The target is a FAS1 domain-containing protein.

Target sequence: MADIVDTAVNAGSFSTLVAAVKAAGLVDTLKGTGPFTVFAPTDEAFAKLPKGTVDALLQDIPKLKKILTYHVVSGKVMAADVVKLKSAKTVEGEDVKIDASNGVKINNATVTTPDVAADNGVIHIIDTVLIPA

Starting antibody Fv, with heavy (HC) and light (LC) chains each numbered sequentially: VH: QVQLVQSGAEVKKPGASVKVSCKASGYTFTGYHINWVRQATGQGLEWMGWINPGTGVTGYAQKFQGRVTMTRNTSISTAYMELSSLRSEDTAVYYCARPPLPGRLIGFAYWGQGTTVTVSS VL: QSVLTQPPSVSAAPGQKVTISCSGSSSNIGRYLVSWYQQLPGTAPKLLIYDNNKRPSGIPDRFSGSKSGTSATLGITGLQTGDEADYYCGTFDSSDILAVVFGGGTKLTVL

Predicted structure:
């Protein structure tokens, strides 16, 4: 069993996320004790962003950190518990909205694969990048 | 049929730059990473970096940070690797390579034919 | 010096079995999936094994991969003269996240 970062590296579909985490200086944080719940957008999710968005974020580290930490909730929140919530407070500080009425949506993102285990938490794979208000 | 076709051999002087192209065909170019690997004569394989053609995001080996730039042109399904401030030690065959599955970064299932770059001193 | 150590050479007779080792550490093989490559003289490398033990389409089952702790092993049974090549292992290393490292290579001679 690997930590959240190692799990994302081995899975393969998260190269943009991991590169962003590295650029933001958050690798050691996410390899920490945790536990963490990470809503992990795929490379396809990042590709939905307007052209140039990822490049701009990589050049604006404070904003990149805000977006990345908006994908992180402290604690190990399994899908069975996520569906009981109407919102969750992120490490960034703003809440995400949870709609479990038909599948699970985090804001406008759909959870496509829940409960991907890691040594220091859990990953929920999402199809859209979460952007704070 | 997946194919990666690279540009022709280059001879460069120390201090110059080289830009190697890798034209992909037979698959959806933006769905698969392109890696660059080099091999000096009689030596092993050395990974240089990758590019995600869908997002344009790159990851470079620390050894080449500051000297390498990887780009792509999705309209012609072509990836590029440019190496600057060339030295005689950069003399090698340069390969582009693609993983077997979409989203996978490593496990290079398809390779270009190689581009020989000679840096004469 | 590669962080992944392979024997420089191995040899065996046609029809025999050979194994090629790839020794690493908890920062690479101990964490990440391993791939294996064959390089025939004068050619680009060819993927034999990915994800520790999976064969791509077209690779015969006499090629096998395994991993235990911080070491990986490529097995080749029923050796053929066409198997004479250099063999490389590859994986990620945690000292530079998303960076790929290769072993130094093993020359297989079929006697």
């Amino acid at each position: 069993m690997a930590d959240i970062v190692d799990t994302a590296v081995n899975a393969g579909s998260f190269s943009t996320l991991v590169a962003a985490v590295k650029a933001a200086g958050l690798v050691d944080t996410l390899k920490g004790t945790g536990p963490f719940t990470v809503f992990a957008p795929t490379d396809e999710a990042f590709a939905k962003l307007p052209k140039g968005t990822v490049d701009a974020l990589l050049q604006d580290i404070p904003k990149l950190k805000k977006i990345l930490t908006y994908h992180v909730v402290s604690g190990k929140v399994m899908a069975a518990d996520v569906v009981k919530l109407k919102s969750a407070k992120t490490v960034e500080g703003e809440d995400v909205k949870i709609d479990a009425s038909n599948g699970v949506k985090i804001n406008n993102a759909t959870v496509t694969t829940p409960d991907v285990a890691a040594d220091n938490g859990v990953i929920h794979i999402i199809d859209t990048v979460l952007i704070p208000a | 049929q997946v194919q990666l076709v690279q540009s022709g051999a280059e001879v460069k002087k120390p201090g110059a730059s080289v830009k190697v192209s890798c034209k992909a065909s037979g698959y959806t170019f933006t769905g698969y990473h392109i890696n660059w690997v080099r091999q000096a004569t009689g030596q092993g394989l050395e990974w240089m970096g990758w590019i995600n053609p869908g997002t344009g995001v790159t990851g470079y080996a620390q050894k080449f940070q500051g000297r390498v730039t990887m780009t792509r042109n999705t309209s012609i399904s072509t990836a590029y690797m440019e190496l600057s401030s060339l030295r005689s030690e950069d003399t090698a065959v340069y390969y582009c390579a693609r993983p077997p599955l979409p989203g996978r970064l490593i496990g290079f299932a398809y390779w270009g034919q190689g581009t020989t770059v000679t840096v004469s001193s | 010096q590669s962080v992944l150590t392979q024997p420089p050479s191995v040899s065996a007779a046609p029809g025999q079995k050979v194994t090629i080792s790839c020794s690493g550490s908890s920062s690479n093989i101990g964490r990440y999936l391993v791939s294996w490559y064959q390089q025939l003289p004068g050619t680009a490398p060819k993927l034999l094994i990915y994800d520790n033990n999976k064969r791509p389409s077209g690779i015969p089952d006499r090629f096998s991969g395994s991993k235990s702790g911080t070491s990986a092993t490529l097995g080749i049974t029923g050796l053929q003269t066409g198997d004479e090549a250099d063999y490389y292992c590859g994986t990620f290393d945690s000292s530079d996240i998303l960076a790929v490292v290769f072993g130094g290579g093993t020359k297989l001679t079929v006697l």

None of these binders was made or assayed, so every structure and effect on binding is a prediction.

## Round 1: LC D96E

LC D96E gives much lower predicted affinity than the starting design, which remains the baseline. In CDR-L3, the aspartate forms a salt bridge with target K22, whereas glutamate finds no stable partner. The binder also shifts, gaining some contacts but losing HC contacts with target S13 and S15. Since the charge is unchanged, side-chain length probably matters here.

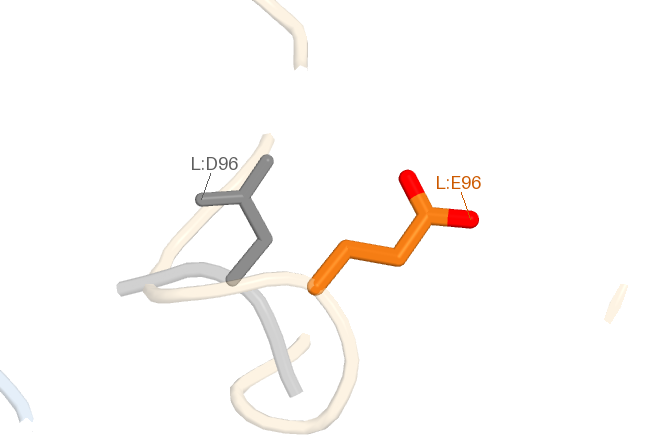
LC D96E is shown with the old binder overlaid on the new pose, the old side chain gray and the new orange, with no target residue (otherwise blue) near enough to draw. The close-ups each come from a single predicted structure, whose polar contacts are dashed; some don't hold up in repeat predictions, and the text doesn't count them.

## Round 2: LC R31G + LC D96E

With LC R31G + LC D96E, predicted affinity is far lower. In CDR-L1, R31 forms a salt bridge with target D6 and a backbone hydrogen bond to target N10. Glycine cannot supply that bridge, but the variant has no reliable pose, and LC D96E was already costly alone.

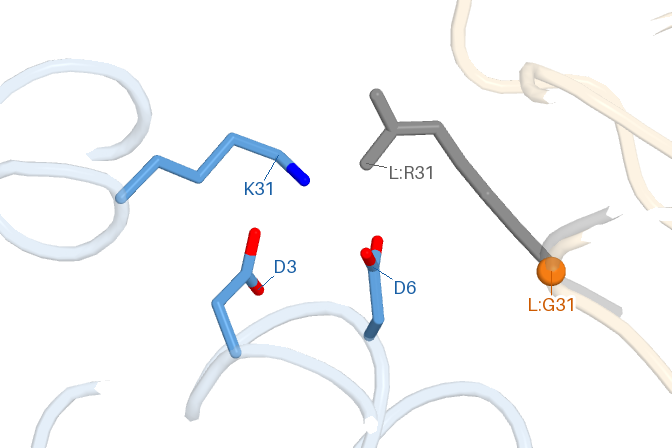
LC R31G is overlaid on the baseline pose beside target D3, D6 and K31.

## Round 3: HC W50Y + HC G103H

HC W50Y + HC G103H lowers predicted affinity sharply. W50 in CDR-H2 rests against target S15, while G103 in CDR-H3 hydrogen-bonds to target S13, backbone to backbone. The variant cannot be placed confidently, and the effects of the smaller ring and the lost glycine cannot be separated.

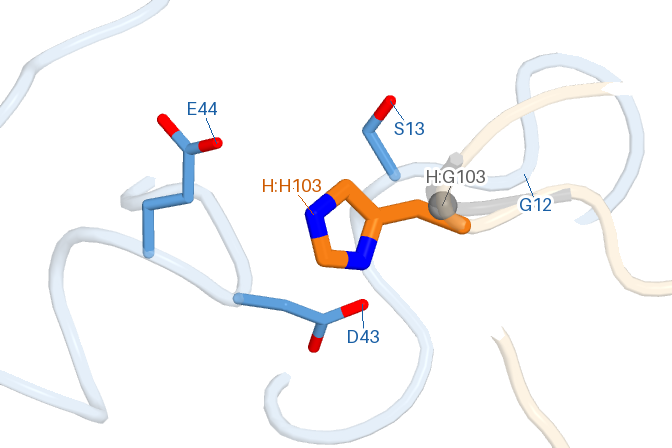
HC G103H appears with target G12, S13, D43 and E44.

## Round 4: HC W50A

For HC W50A, predicted affinity is much lower, and the binding pose is uncertain. Alanine removes the broad indole ring that covers target S15, and a methyl group is probably too small to replace it.

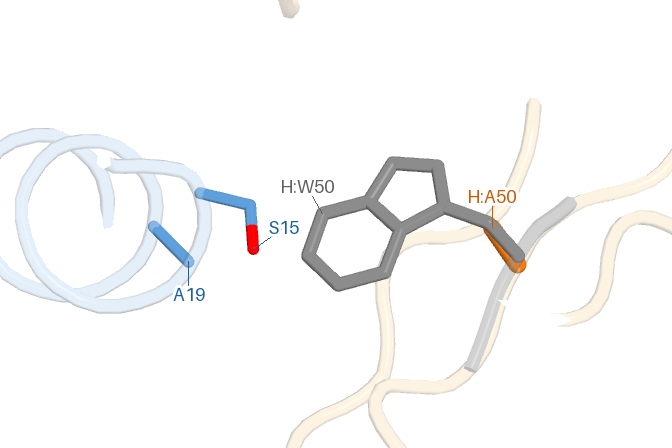
HC W50A is overlaid on the baseline pose near target S15 and A19.

## Round 5: HC G103W + LC Y32K

The pair HC G103W + LC Y32K has far lower predicted affinity. Tryptophan keeps the backbone bond to target S13 and adds packing there. In CDR-L1, lysine trades tyrosine's hydrogen bond to target D6 for a salt bridge and loses contact with target V9. Meanwhile, LC R31 loses its own bridge to target D6. The adjacent positive charges may compete for one carboxylate, although neither substitution is isolated.

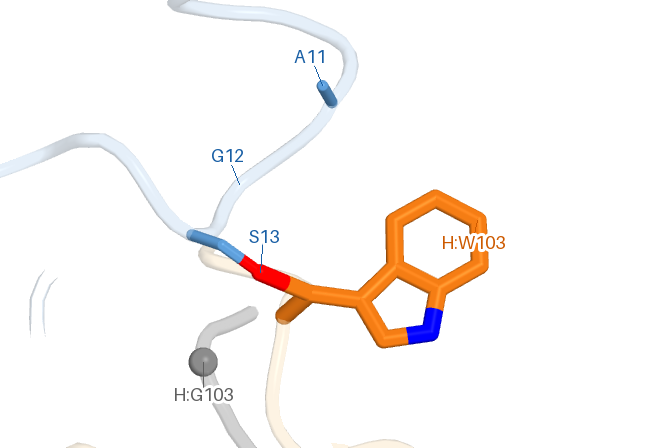
HC G103W appears with target A11, G12 and S13.

## Round 6: LC R31L

LC R31L leaves predicted affinity much lower than the baseline's. No dependable pose emerges, but leucine cannot reproduce arginine's salt bridge with target D6. That pairing seems to outweigh any repulsion between the arginine and nearby target K31.

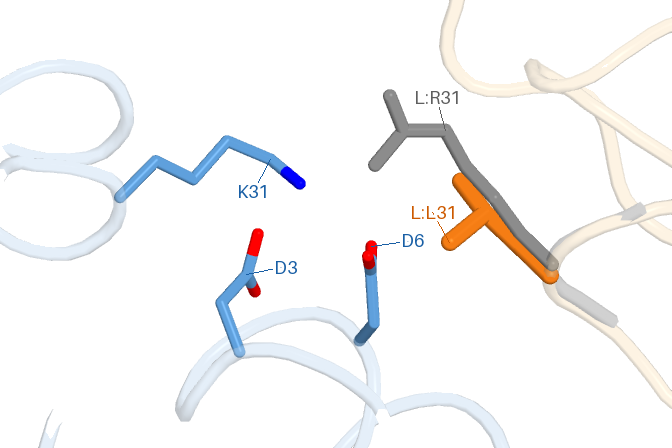
LC R31L is overlaid on the baseline pose near target D3, D6 and K31.

## Round 7: HC W50E

With HC W50E, predicted affinity is far lower, and the pose is unresolved. A flexible, charged side chain replaces the ring against target S15. Together with the alanine result, this suggests a need for a broad packing surface.

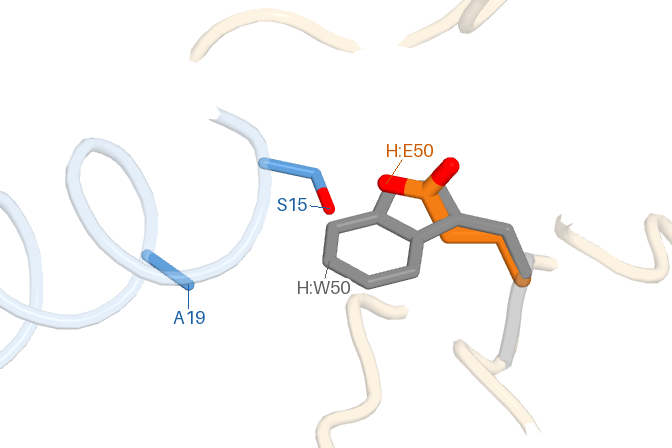
HC W50E is overlaid on the baseline pose beside target S15 and A19.

## Round 8: HC N52I + LC D96R

HC N52I + LC D96R greatly lowers predicted affinity. N52 in CDR-H2 only grazes target S15, T16 and D43, and isoleucine removes its polar group. Arginine puts a positive charge where LC D96 pairs with target K22. Repulsion is plausible, but with two substitutions and no trustworthy pose, the cause stays open.

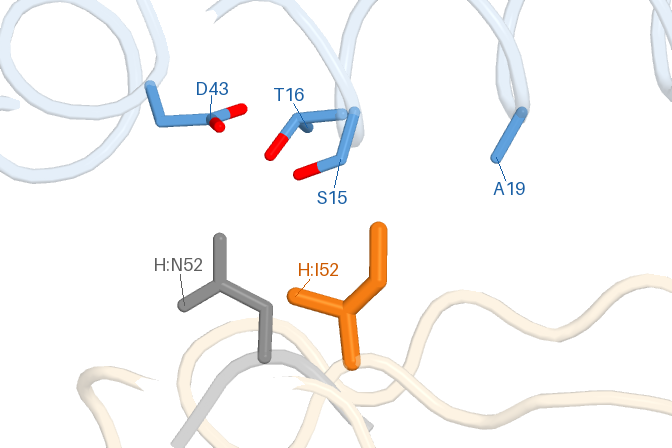
HC N52I appears with target S15, T16, A19 and D43.

## Round 9: HC L105F

HC L105F yields much lower predicted affinity. This CDR-H3 leucine has no consistent target contact and the variant has no reliable pose, so contacts do not explain the result. The larger ring may crowd the loop.

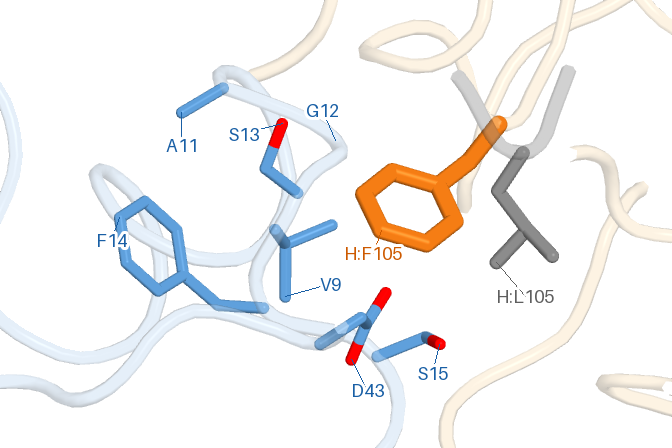
HC L105F is overlaid on the baseline pose near target V9, A11 through S15, and D43.

## Round 10: HC P100H

HC P100H gives higher predicted affinity and is carried into the baseline. Neither proline nor histidine at this CDR-H3 position steadily touches the target. Elsewhere, LC Y32 gains packing against target N10, and LC I97 against target V27. The effect is probably indirect, perhaps because removing proline lets the loop settle differently.

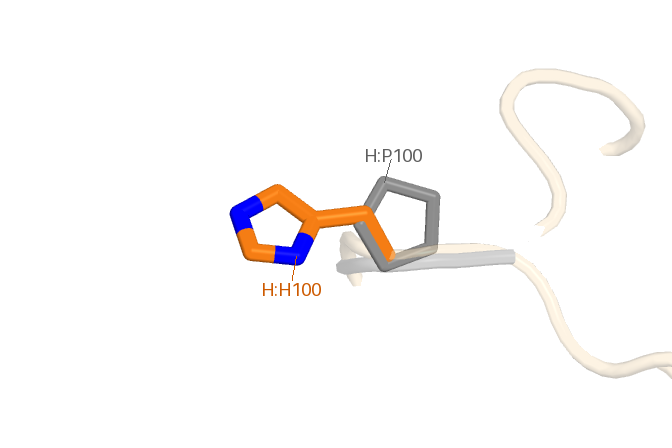
HC P100H is shown with no target residue close enough to draw.

## Round 11: HC G54L

With HC G54L, predicted affinity is higher, and the substitution joins HC P100H in the baseline. Glycine in CDR-H2 has no stable contact, whereas leucine lies against target D43, E44 and A47. HC N52 gains a hydrogen bond to target S15, and HC T55 exchanges its contact with target A47 for packing and a hydrogen bond at target T16. Leucine probably suits this acidic helix by covering the alanine and the carbon portions of the charged residues.

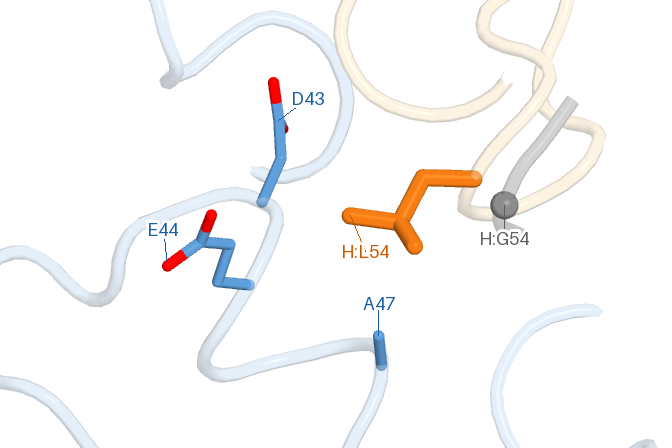
HC G54L appears with target D43, E44 and A47.

## Round 12: LC Y32R

LC Y32R makes predicted affinity much lower. Arginine keeps tyrosine's packing against target D6 and V9, and forms a salt bridge with D6 and a hydrogen bond to target N10. However, LC L33 loses its backbone bond to N10, LC R31 its packing against D6, and LC I97 its contact with target V5. The new interactions apparently fail to repay this disruption.

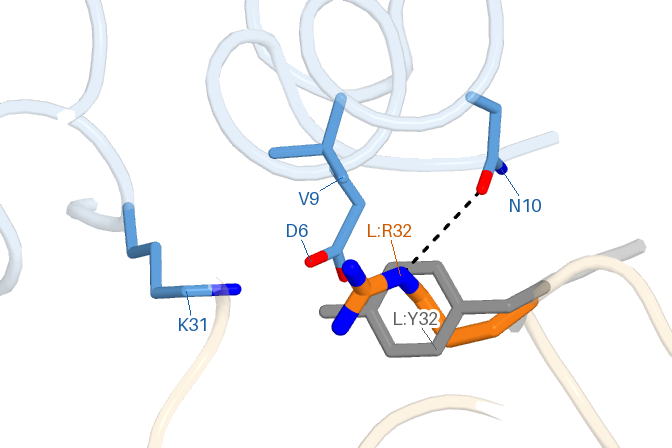
LC Y32R appears with target D6, V9, N10 and K31.

## Round 13: HC L54G + LC Y32L

For HC L54G + LC Y32L, predicted affinity is lower. Glycine gives up the packing against target D43, E44 and A47, while HC T55 and HC V57 lose contact with target T16. LC L32 still touches target D6 but lacks tyrosine's hydrogen bond and its reach to target V9 and N10. Either substitution could contribute.

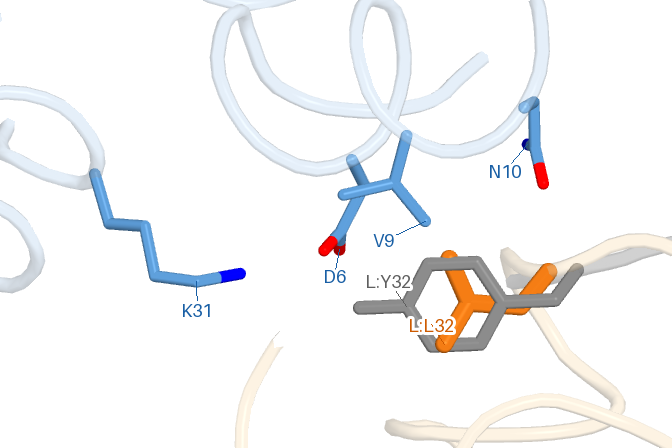
LC Y32L is shown beside target D6, V9, N10 and K31.

## Round 14: HC L105I + LC G30A

HC L105I + LC G30A has higher predicted affinity, and both substitutions enter the baseline. By this stage HC L105 rests against target S15, as does its isoleucine replacement. In CDR-L1, G30 brushes target M1, while alanine has no steady contact. HC R104 loses a hydrogen bond to the backbone of target A11. These contacts do not explain the gain, and neither substitution can be credited alone.

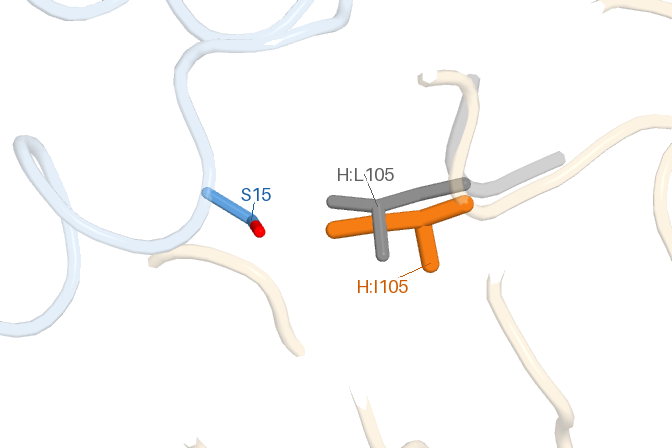
HC L105I appears with target S15.

## Round 15: LC F92I

LC F92I lowers predicted affinity. Both side chains at this CDR-L3 position touch target V9. LC I97 trades target V27 for V9, and HC R104 gains hydrogen bonds to the backbone of target N10 and A11. The aromatic ring may fit the valine better, though the contacts alone do not account for the loss.

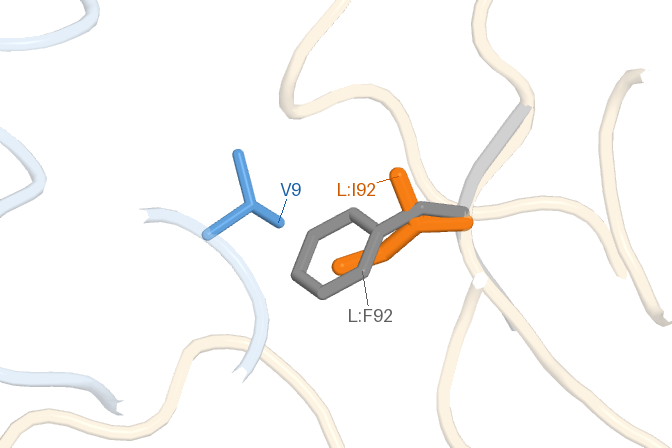
LC F92I appears with target V9.

## Round 16: HC L54G

With HC L54G alone, predicted affinity is lower, so leucine stays. Its packing against target D43, E44 and A47 dwindles to a glancing contact with A47. This mirrors round 11 and supports a direct contribution from the side chain.

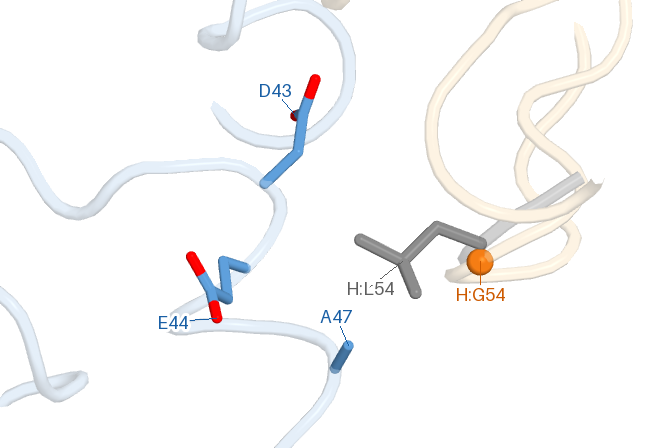
HC L54G is shown beside target D43, E44 and A47.

## The design and what the target favors

The best design carries HC G54L + HC P100H + HC L105I + LC G30A. Its predicted affinity is much higher than the starting design's, and its interface is modelled with confidence.

Final sequence: VH: QVQLVQSGAEVKKPGASVKVSCKASGYTFTGYHINWVRQATGQGLEWMGWINPLTGVTGYAQKFQGRVTMTRNTSISTAYMELSSLRSEDTAVYYCARPHLPGRIIGFAYWGQGTTVTVSS VL: QSVLTQPPSVSAAPGQKVTISCSGSSSNIARYLVSWYQQLPGTAPKLLIYDNNKRPSGIPDRFSGSKSGTSATLGITGLQTGDEADYYCGTFDSSDILAVVFGGGTKLTVL

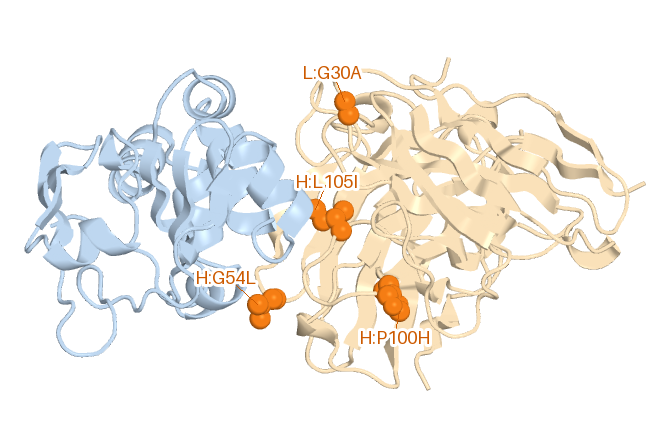
The whole complex shows the target in pale blue and the binder in pale orange, with side chains that differ from the start as orange spheres.

On the light chain, the predictions favor two specific charge pairs: LC R31 with target D3 and D6, and the short LC D96 with target K22. They also favor aromatic rings at LC 32 and LC 92 around target V9, with tyrosine hydrogen-bonding to target D6. LC L33 holds target N10, and LC I97 and LC L98 cover target V5, V9, V18, A19 and V27, although these three binder positions are never varied.

On the heavy chain, the modelled interface centers on target S15, surrounded by HC H33, W50, N52 and I105. HC T55 and V57 engage target T16, and the backbone of HC G103 bonds to target S13. The predictions favor tryptophan at HC 50, leucine at HC 54 and, apparently indirectly, histidine over proline at HC 100. HC I105 and LC A30 are supported only as a pair.

The predictions argue against a small or acidic residue at HC 50, phenylalanine at HC 105, loss of the charge at LC 31 and a longer side chain at LC 96. They also disfavor a positive charge at LC 32, where a new salt bridge comes with the loss of neighboring contacts.